Client: The target is a WGR domain-containing protein from a Deltaproteobacteria bacterium: MSLFGSERIGHEKNSPTTSLKANSPKGAFYNLAIVQIRDGYLLRKESGAGERVLYREAWFKESYEEANRLYCRILKEKTNPKRKSPRKYSIISQHSHITGCGL

The starting nanobody is: DVQLQESGGGSVQAGGSLTLSCTASGLNLRLYEVGWYRQAPGKERELIATILIDGIPAYKDSVQGRFIITRDNTGDNTKSTVTLQMNRLKPEDTAVYYCNTLGINRDSDTWGQGTRVTVSS

This is the structural model for those sequences.
Amino acid sequence: MSLFGSERIGHEKNSPTTSLKANSPKGAFYNLAIVQIRDGYLLRKESGAGERVLYREAWFKESYEEANRLYCRILKEKTNPKRKSPRKYSIISQHSHITGCGL
Amino acid sequence: DVQLQESGGGSVQAGGSLTLSCTASGLNLRLYEVGWYRQAPGKERELIATILIDGIPAYKDSVQGRFIITRDNTGDNTKSTVTLQMNRLKPEDTAVYYCNTLGINRDSDTWGQGTRVTVSS
């Protein structure tokens, strides 16, 4: 459960989340989530190695459809076996199958 | 009784910069996800920038790359300020700017008076 002061945002069971891990010695990971807020949606990303989060980003979208499109694009890019990066990510868990990414 | 207070607005020429500040009484902004909104004449109020408790920002596409939202948690733990740095301002950015919290389960809807920004060609 995330603590967001006295107001709760993005704590619904149907919110999509995906965790990815790479085949790297340091255990590179990439977590992605869509979180609802009062005026739309935040797509949240965090990535790092082992237990350490090194990078965080968020994107604001007015509609779920826009947030889901970006979510799916990122997942396709990170799981593409032909991507140029040496880090090849695999999905290790996914919460909520309503993402509609076609993966 | 929560009161939001916006400041830092003014008139600038296109291409200029302004810094807006947001404070609150009746709650500690450090504990909340905060957003900046704007309302142009004849239009609906729109959310343009957000900052999470952990300091991660997100932006509406129309301001991405030009506006920077930050929070200052370095002072007294009873005071917190959320700031919007607006760069490369365009006439389309002319609006009254407001800050507020982002929760979806709100018991009341309280807004400050806002701070007016006018960008002239």
């Amino acid at each position: 459960m995330s603590l967001f002061g006295s107001e709760r945002i993005g704590h619904e069971k149907n919110s999509p989340t995906t965790s990815l891990k790479a085949n790297s010695p340091k255990g590179a990971f990439y977590n992605l989530a869509i979180v609802q807020i009062r005026d739309g949606y935040l797509l949240r990303k965090e990535s790092g190695a082992g237990e350490r989060v090194l990078y965080r980003e968020a994107w604001f979208k007015e509609s779920y459809e826009e947030a889901n499109r970006l979510y799916c694009r990122i997942l396709k890019e990170k799981t593409n076996p032909k991507r140029k990066s040496p880090r090849k990510y695999s999905i290790i868990s996914q919460h909520s199958h309503i993402t509609g990414c076609g993966l | 009784d929560v009161q939001l207070q916006e400041s830092g607005g003014g008139s600038v020429q296109a291409g200029g910069s302004l810094t807006l500040s947001c404070t609150a009484s009746g709650l500690n902004l450090r504990l909340y996800e905060v957003g900046w909104y704007r309302q142009a004449p004849g239009k609906e109020r729109e959310l343009i920038a957000t900052i999470l408790i952990d300091g991660i920002p997100a932006y509406k596409d129309s301001v991405q790359g030009r506006f920077i939202i930050t929070r200052d948690n370095t002072g007294d733990n009873t005071k917190s300020t959320v700031t919007l740095q607006m760069n490369r301002l365009k006439p389309e950015d002319t609006a009254v700017y407001y800050c507020n919290t982002l929760g979806i389960n709100r018991d009341s809807d309280t807004w400050g008076q806002g701070t007016r920004v006018t960008v002239s060609s």

Consultant: All structures and binding outcomes here are computed predictions, not laboratory measurements.

Client: Numbering each chain sequentially, what does the nanobody mutation Ile56Val in CDR2 do?

Consultant: It is predicted to bind more tightly and becomes the baseline. Valine rests against target Arg56, Glu57 and Ala58, just as isoleucine does. A smaller branched side chain may fit this strand more comfortably, though the unchanged contacts don't explain the gain.

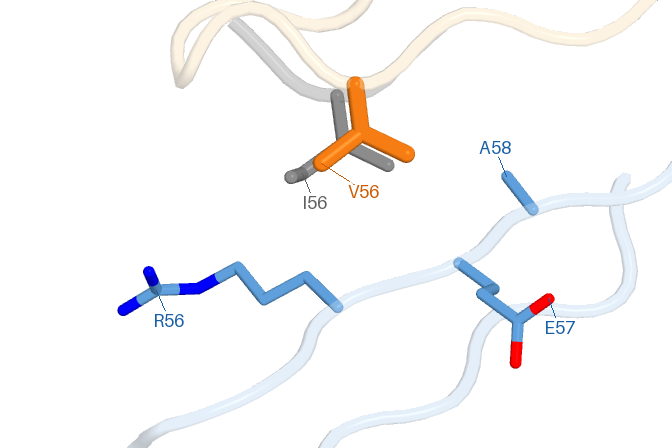
Ile56Val beside target Arg56, Glu57 and Ala58, with the old side chain gray, the new one orange and target residues blue. The close-ups each come from a single predicted structure, whose polar contacts are dashed; some don't hold up in repeat predictions, and the text doesn't count them.

Client: What about Tyr59Lys + Gly103Tyr + Ser108Thr, across CDR2 and CDR3?

Consultant: Predicted affinity falls, so the baseline stays. The original residues only graze the target. Lys59 forms a salt bridge with target Glu57 and backbone hydrogen bonds along that strand, Tyr103 meets target Val35 and Ile37, and both Tyr103 and Thr108 make backbone hydrogen bonds to target Arg38. But the pose shifts, and binder Val56, Ala58 and Ile104 each lose some packing. That may outweigh the new bonds, though no single mutation can be blamed.

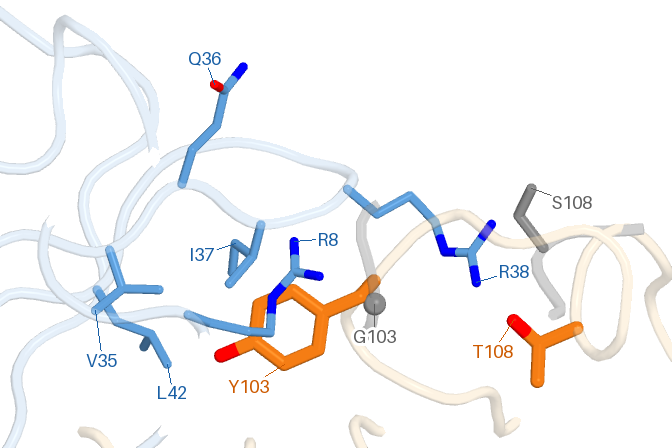
Gly103Tyr + Ser108Thr with target Val35, Ile37 and Arg38.

Client: And Ile53Thr in CDR2?

Consultant: Predicted binding is about the same, and the baseline keeps isoleucine. It has no lasting target contact, and the polar threonine only brushes target Arg8.

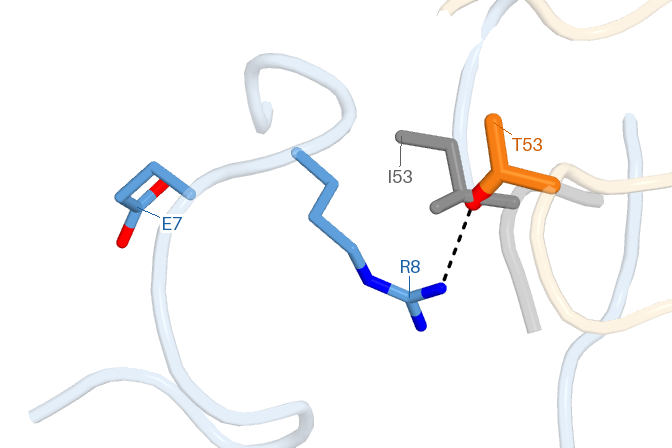
Ile53Thr near target Glu7 and Arg8.

Client: How does Ile104Pro in CDR3 fare?

Consultant: This variant is predicted to bind worse and is dropped. Isoleucine lies against target Ile37 and Arg38, whereas proline keeps only Ile37. The lost packing, or proline's constraint on the backbone, may be responsible.

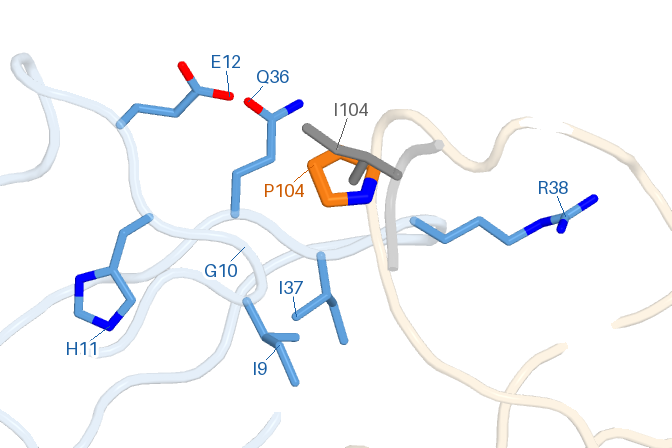
Ile104Pro with target residues including Ile37 and Arg38.

Client: What happens with Val56Gln in CDR2?

Consultant: Predicted affinity falls sharply, so valine stays. Its packing on target Arg56, Glu57 and Ala58 gives way to a complex too uncertain to interpret. Since both isoleucine and valine fit, this spot probably prefers a branched hydrophobic side chain to a flexible polar one.

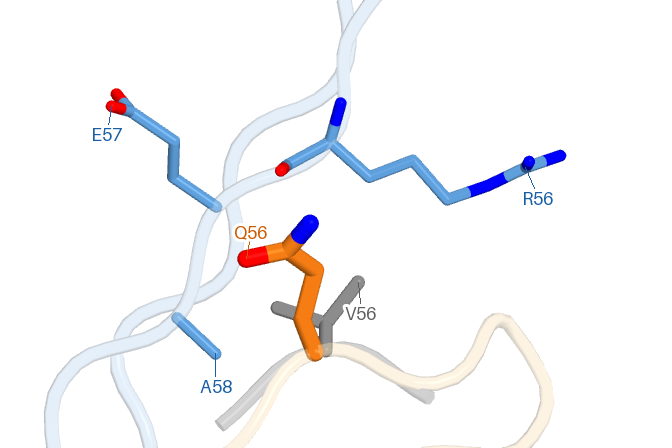
Val56Gln with target Arg56, Glu57 and Ala58.

Client: And Leu52Arg + Asn100Ser + Asn105Arg, in CDR2 and CDR3?

Consultant: The combination is predicted to bind far more weakly and is set aside. In the baseline, Leu52 leans on target Arg44, Asn100 grazes target Arg38, and Asn105 has no stable partner. The variant has no reliable placement. Repulsion between Arg52 and target Arg44 is plausible, but the three mutations aren't separated.

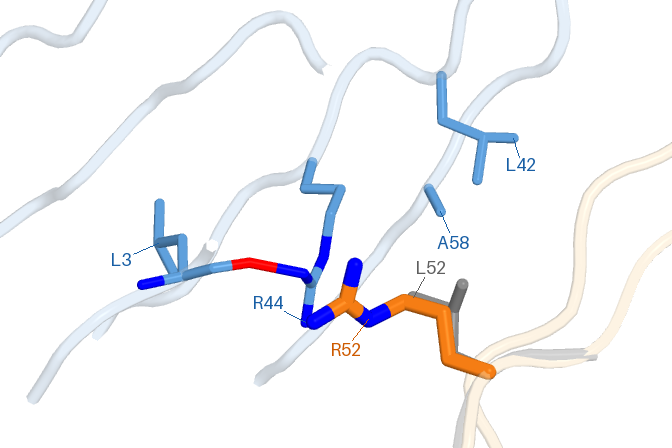
Leu52Arg laid onto the baseline pose, near target Leu42, Arg44 and Ala58.

Client: What does Leu31Met in CDR1 do?

Consultant: It leaves predicted affinity essentially unchanged and isn't kept. Leucine only skims target Glu7, and the similarly hydrophobic methionine makes no consistent contact.

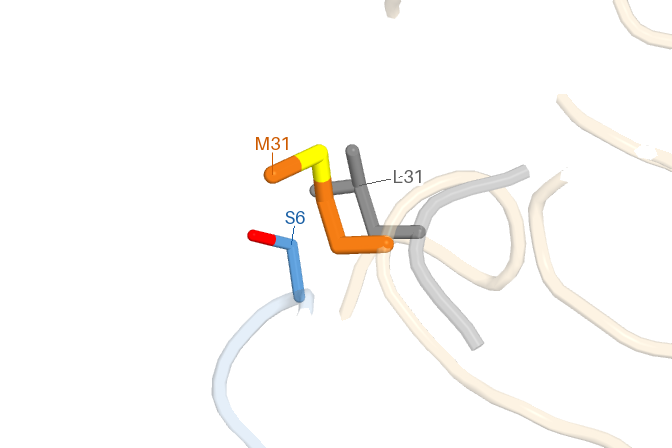
Leu31Met near target Ser6.

Client: And Ser108Arg in CDR3?

Consultant: The variant is predicted to bind about as well, so serine stays. Serine has a glancing contact with target Arg38, while arginine finds no steady partner for its charge.

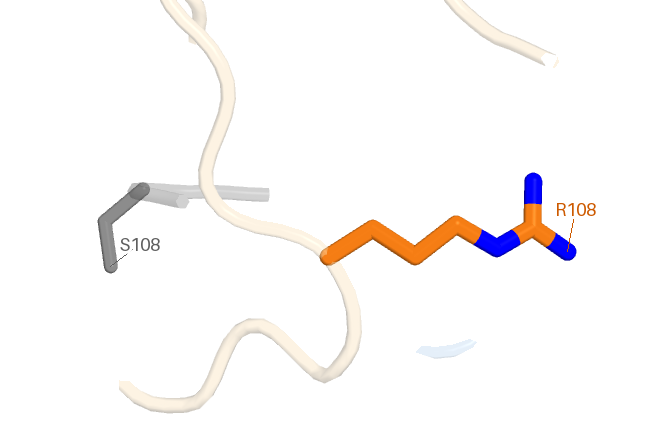
Ser108Arg with the old binder laid onto the new pose and no target residue close enough to draw.

Client: What about Ala58Ile in the binder's CDR2?

Consultant: It is predicted to bind much worse and is rejected. The binder's alanine nestles against target Ala58, Trp59 and Phe60, and with isoleucine no trustworthy pose emerges. There is probably room for a methyl group against this strand, but not for a bulky branch.

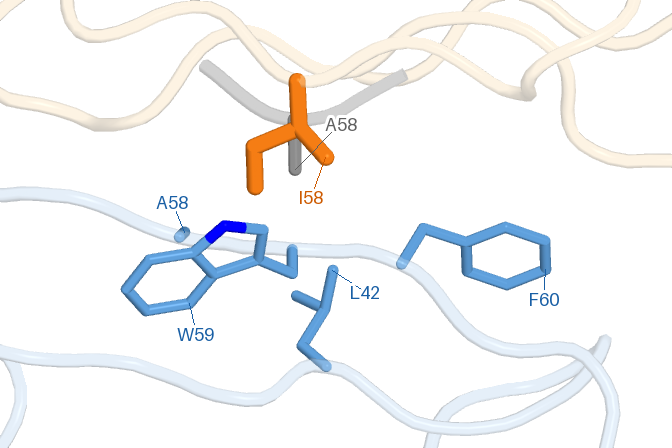
Binder Ala58Ile with target Leu42, Ala58, Trp59 and Phe60.

Client: How does Leu52Lys in CDR2 fare?

Consultant: Predicted affinity falls steeply, and leucine remains. Leucine packs against target Arg44, whereas the lysine variant can't be placed with confidence. This single mutation supports the inference that a positive charge is unwelcome beside that arginine.

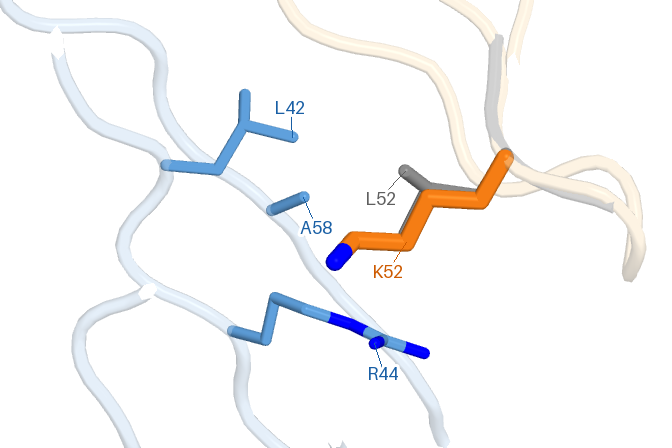
Leu52Lys laid onto the baseline pose, with target Leu42, Arg44 and Ala58.

Client: What about Leu102Ile + Ile104Val + Asp107Pro, all in CDR3?

Consultant: Predicted affinity rises, and all three join the baseline. Ile102 preserves leucine's packing on target Ile37 and its backbone-to-backbone hydrogen bond with target Arg38. Position 104 moves from target Ile37 and Arg38 to Gly10, Gln36 and Ile37, while binder Arg106 gains packing on target Arg38. Neither residue at 107 holds a target contact, though proline might stiffen the loop. The credit belongs to the set.

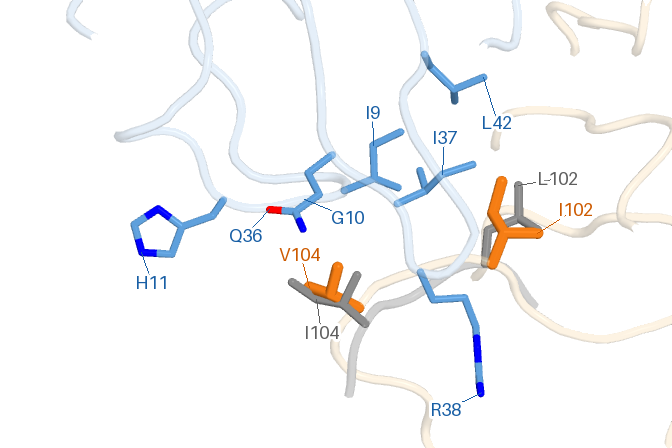
Leu102Ile + Ile104Val with target Gly10, Gln36, Ile37 and Arg38.

Client: And Gly103Ala + Ser108Pro + Asp109Leu in the same loop?

Consultant: This variant is predicted to bind better and becomes the baseline. Where glycine only brushes target Arg38, Ala103 makes a backbone hydrogen bond to it. Pro108 packs against that arginine, which serine in the preceding baseline does not. Position 109 has no steady contact just before or after. Target Arg38 also gains a backbone hydrogen bond from binder Thr101 and packing from Val104, while binder Arg106 no longer packs on it or holds a like charge nearby. Together, the mutations may shape the loop around target Arg38.

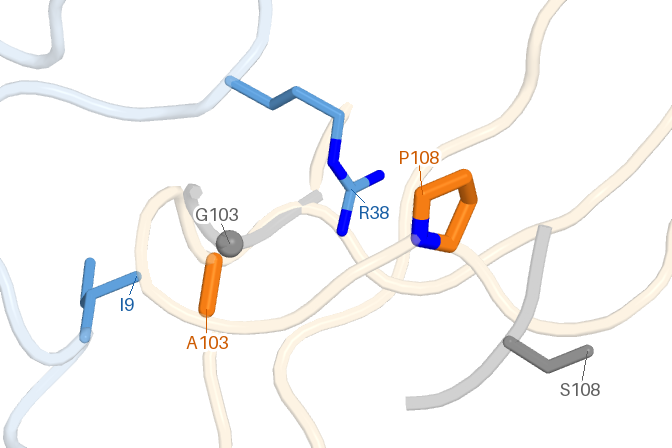
Gly103Ala + Ser108Pro with target Ile9 and Arg38.

Client: What does Glu33Asp in CDR1 do?

Consultant: Predicted binding holds level, and the baseline stands. Glutamate has no persistent contact in this baseline, and the shorter acid merely grazes target Ile9.

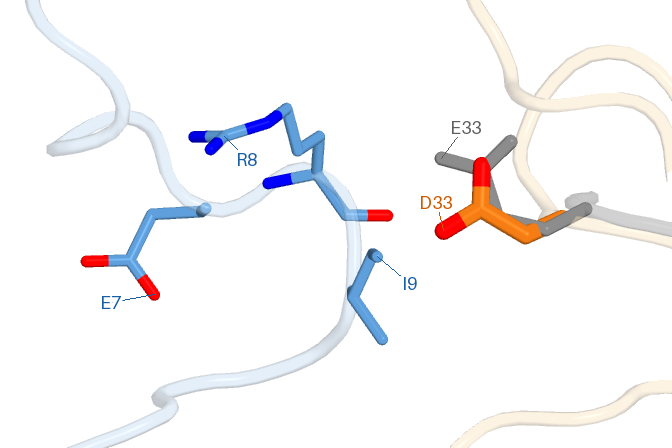
Glu33Asp near target Glu7, Arg8 and Ile9.

Client: And Ala103Ser in CDR3?

Consultant: It is predicted to bind similarly, so alanine stays. Both residues hydrogen-bond to target Arg38 through the backbone, which may be why an added hydroxyl matters little.

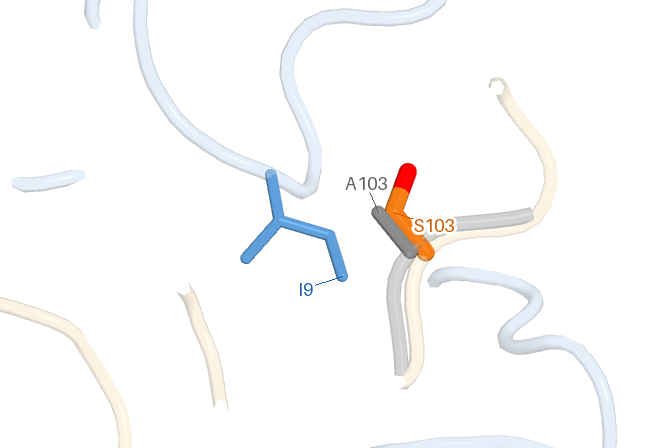
Ala103Ser near target Ile9.

Client: How about Tyr59Ala in CDR2?

Consultant: Predicted affinity hardly moves, and the mutation isn't adopted. Either residue only skims target Phe60, suggesting that the aromatic ring adds little to the interface.

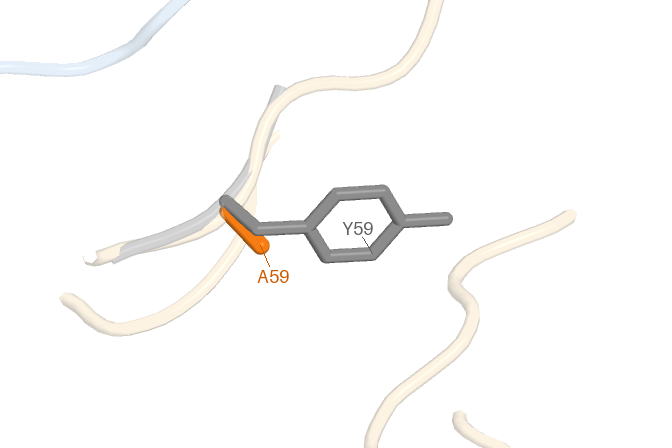
Tyr59Ala, with no target residue close enough to draw.

Client: And Asn105Asp in CDR3?

Consultant: No real change in binding is predicted, so asparagine remains. Amide and acid alike make only marginal contact with target Ile9.

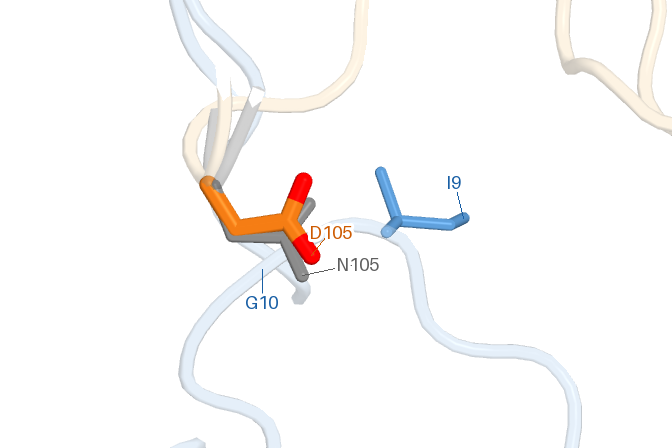
Asn105Asp near target Ile9 and Gly10.

Client: What about Glu33Asp + Ala103Ser + Arg106Glu, across CDR1 and CDR3?

Consultant: Predicted affinity is comparable, and the baseline is retained. Positions 103 and 106 keep their backbone hydrogen bonds to target Arg38, which may explain why the charge reversal is tolerated. Asp33 brushes target Arg8, binder Asp54 gains packing on target Leu3, and binder Val104 loses it on target Arg38.

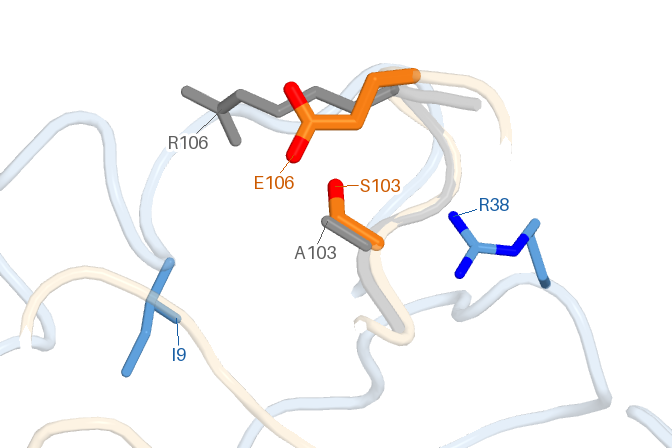
Ala103Ser + Arg106Glu with target Ile9 and Arg38.

Client: How does Thr50Lys in CDR2 fare?

Consultant: It is predicted to bind far more weakly and is discarded. Threonine lightly touches target Ile37 and Leu42, while the lysine variant has no dependable pose. A long, charged side chain probably fits poorly beside those hydrophobic residues.

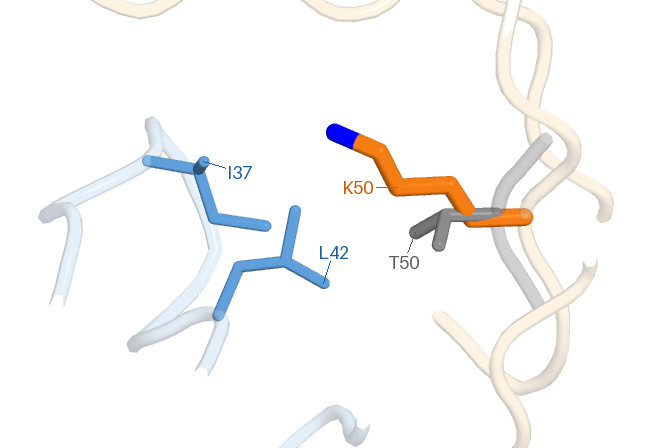
Thr50Lys with target Ile37 and Leu42.

Client: Which design comes out best overall?

Consultant: The one carrying Ile56Val + Leu102Ile + Gly103Ala + Ile104Val + Asp107Pro + Ser108Pro + Asp109Leu. It is predicted to bind far more tightly than the starting nanobody, with moderate confidence in the modelled interface.

Its sequence is: DVQLQESGGGSVQAGGSLTLSCTASGLNLRLYEVGWYRQAPGKERELIATILIDGVPAYKDSVQGRFIITRDNTGDNTKSTVTLQMNRLKPEDTAVYYCNTIAVNRPPLTWGQGTRVTVSS

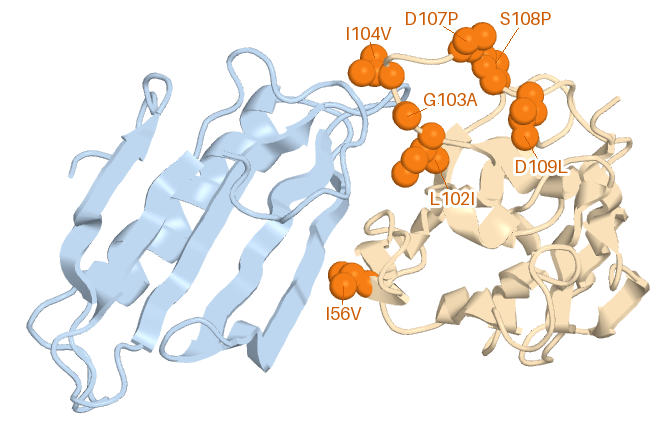
The final complex, with the target pale blue, the binder pale orange and side chains that differ from the start as orange spheres.

Client: So what does this target want from a binder?

Consultant: The predictions favor a CDR3 fitted around target Ile37 and Arg38. Branched hydrophobic residues at binder 102 and 104 and proline at 108 supply packing, while 101, 102, 103 and 106 supply backbone hydrogen bonds. A small alanine or serine suits 103.

Against the target's strands, they favor valine at binder 56, a small alanine at 58, and an uncharged leucine at 52 beside target Arg44. Around these, binder Tyr37 and Leu47 meet target Asp39, and binder Asp54, Lys60 and Asp61 form salt bridges with target Arg56, Glu62 and Lys61 respectively, although no variant tests these positions.

The predictions argue against positive charge at binder 50 or 52, polar glutamine at 56, bulk at 58, proline at 104, and new contacts that come at the cost of the existing packing.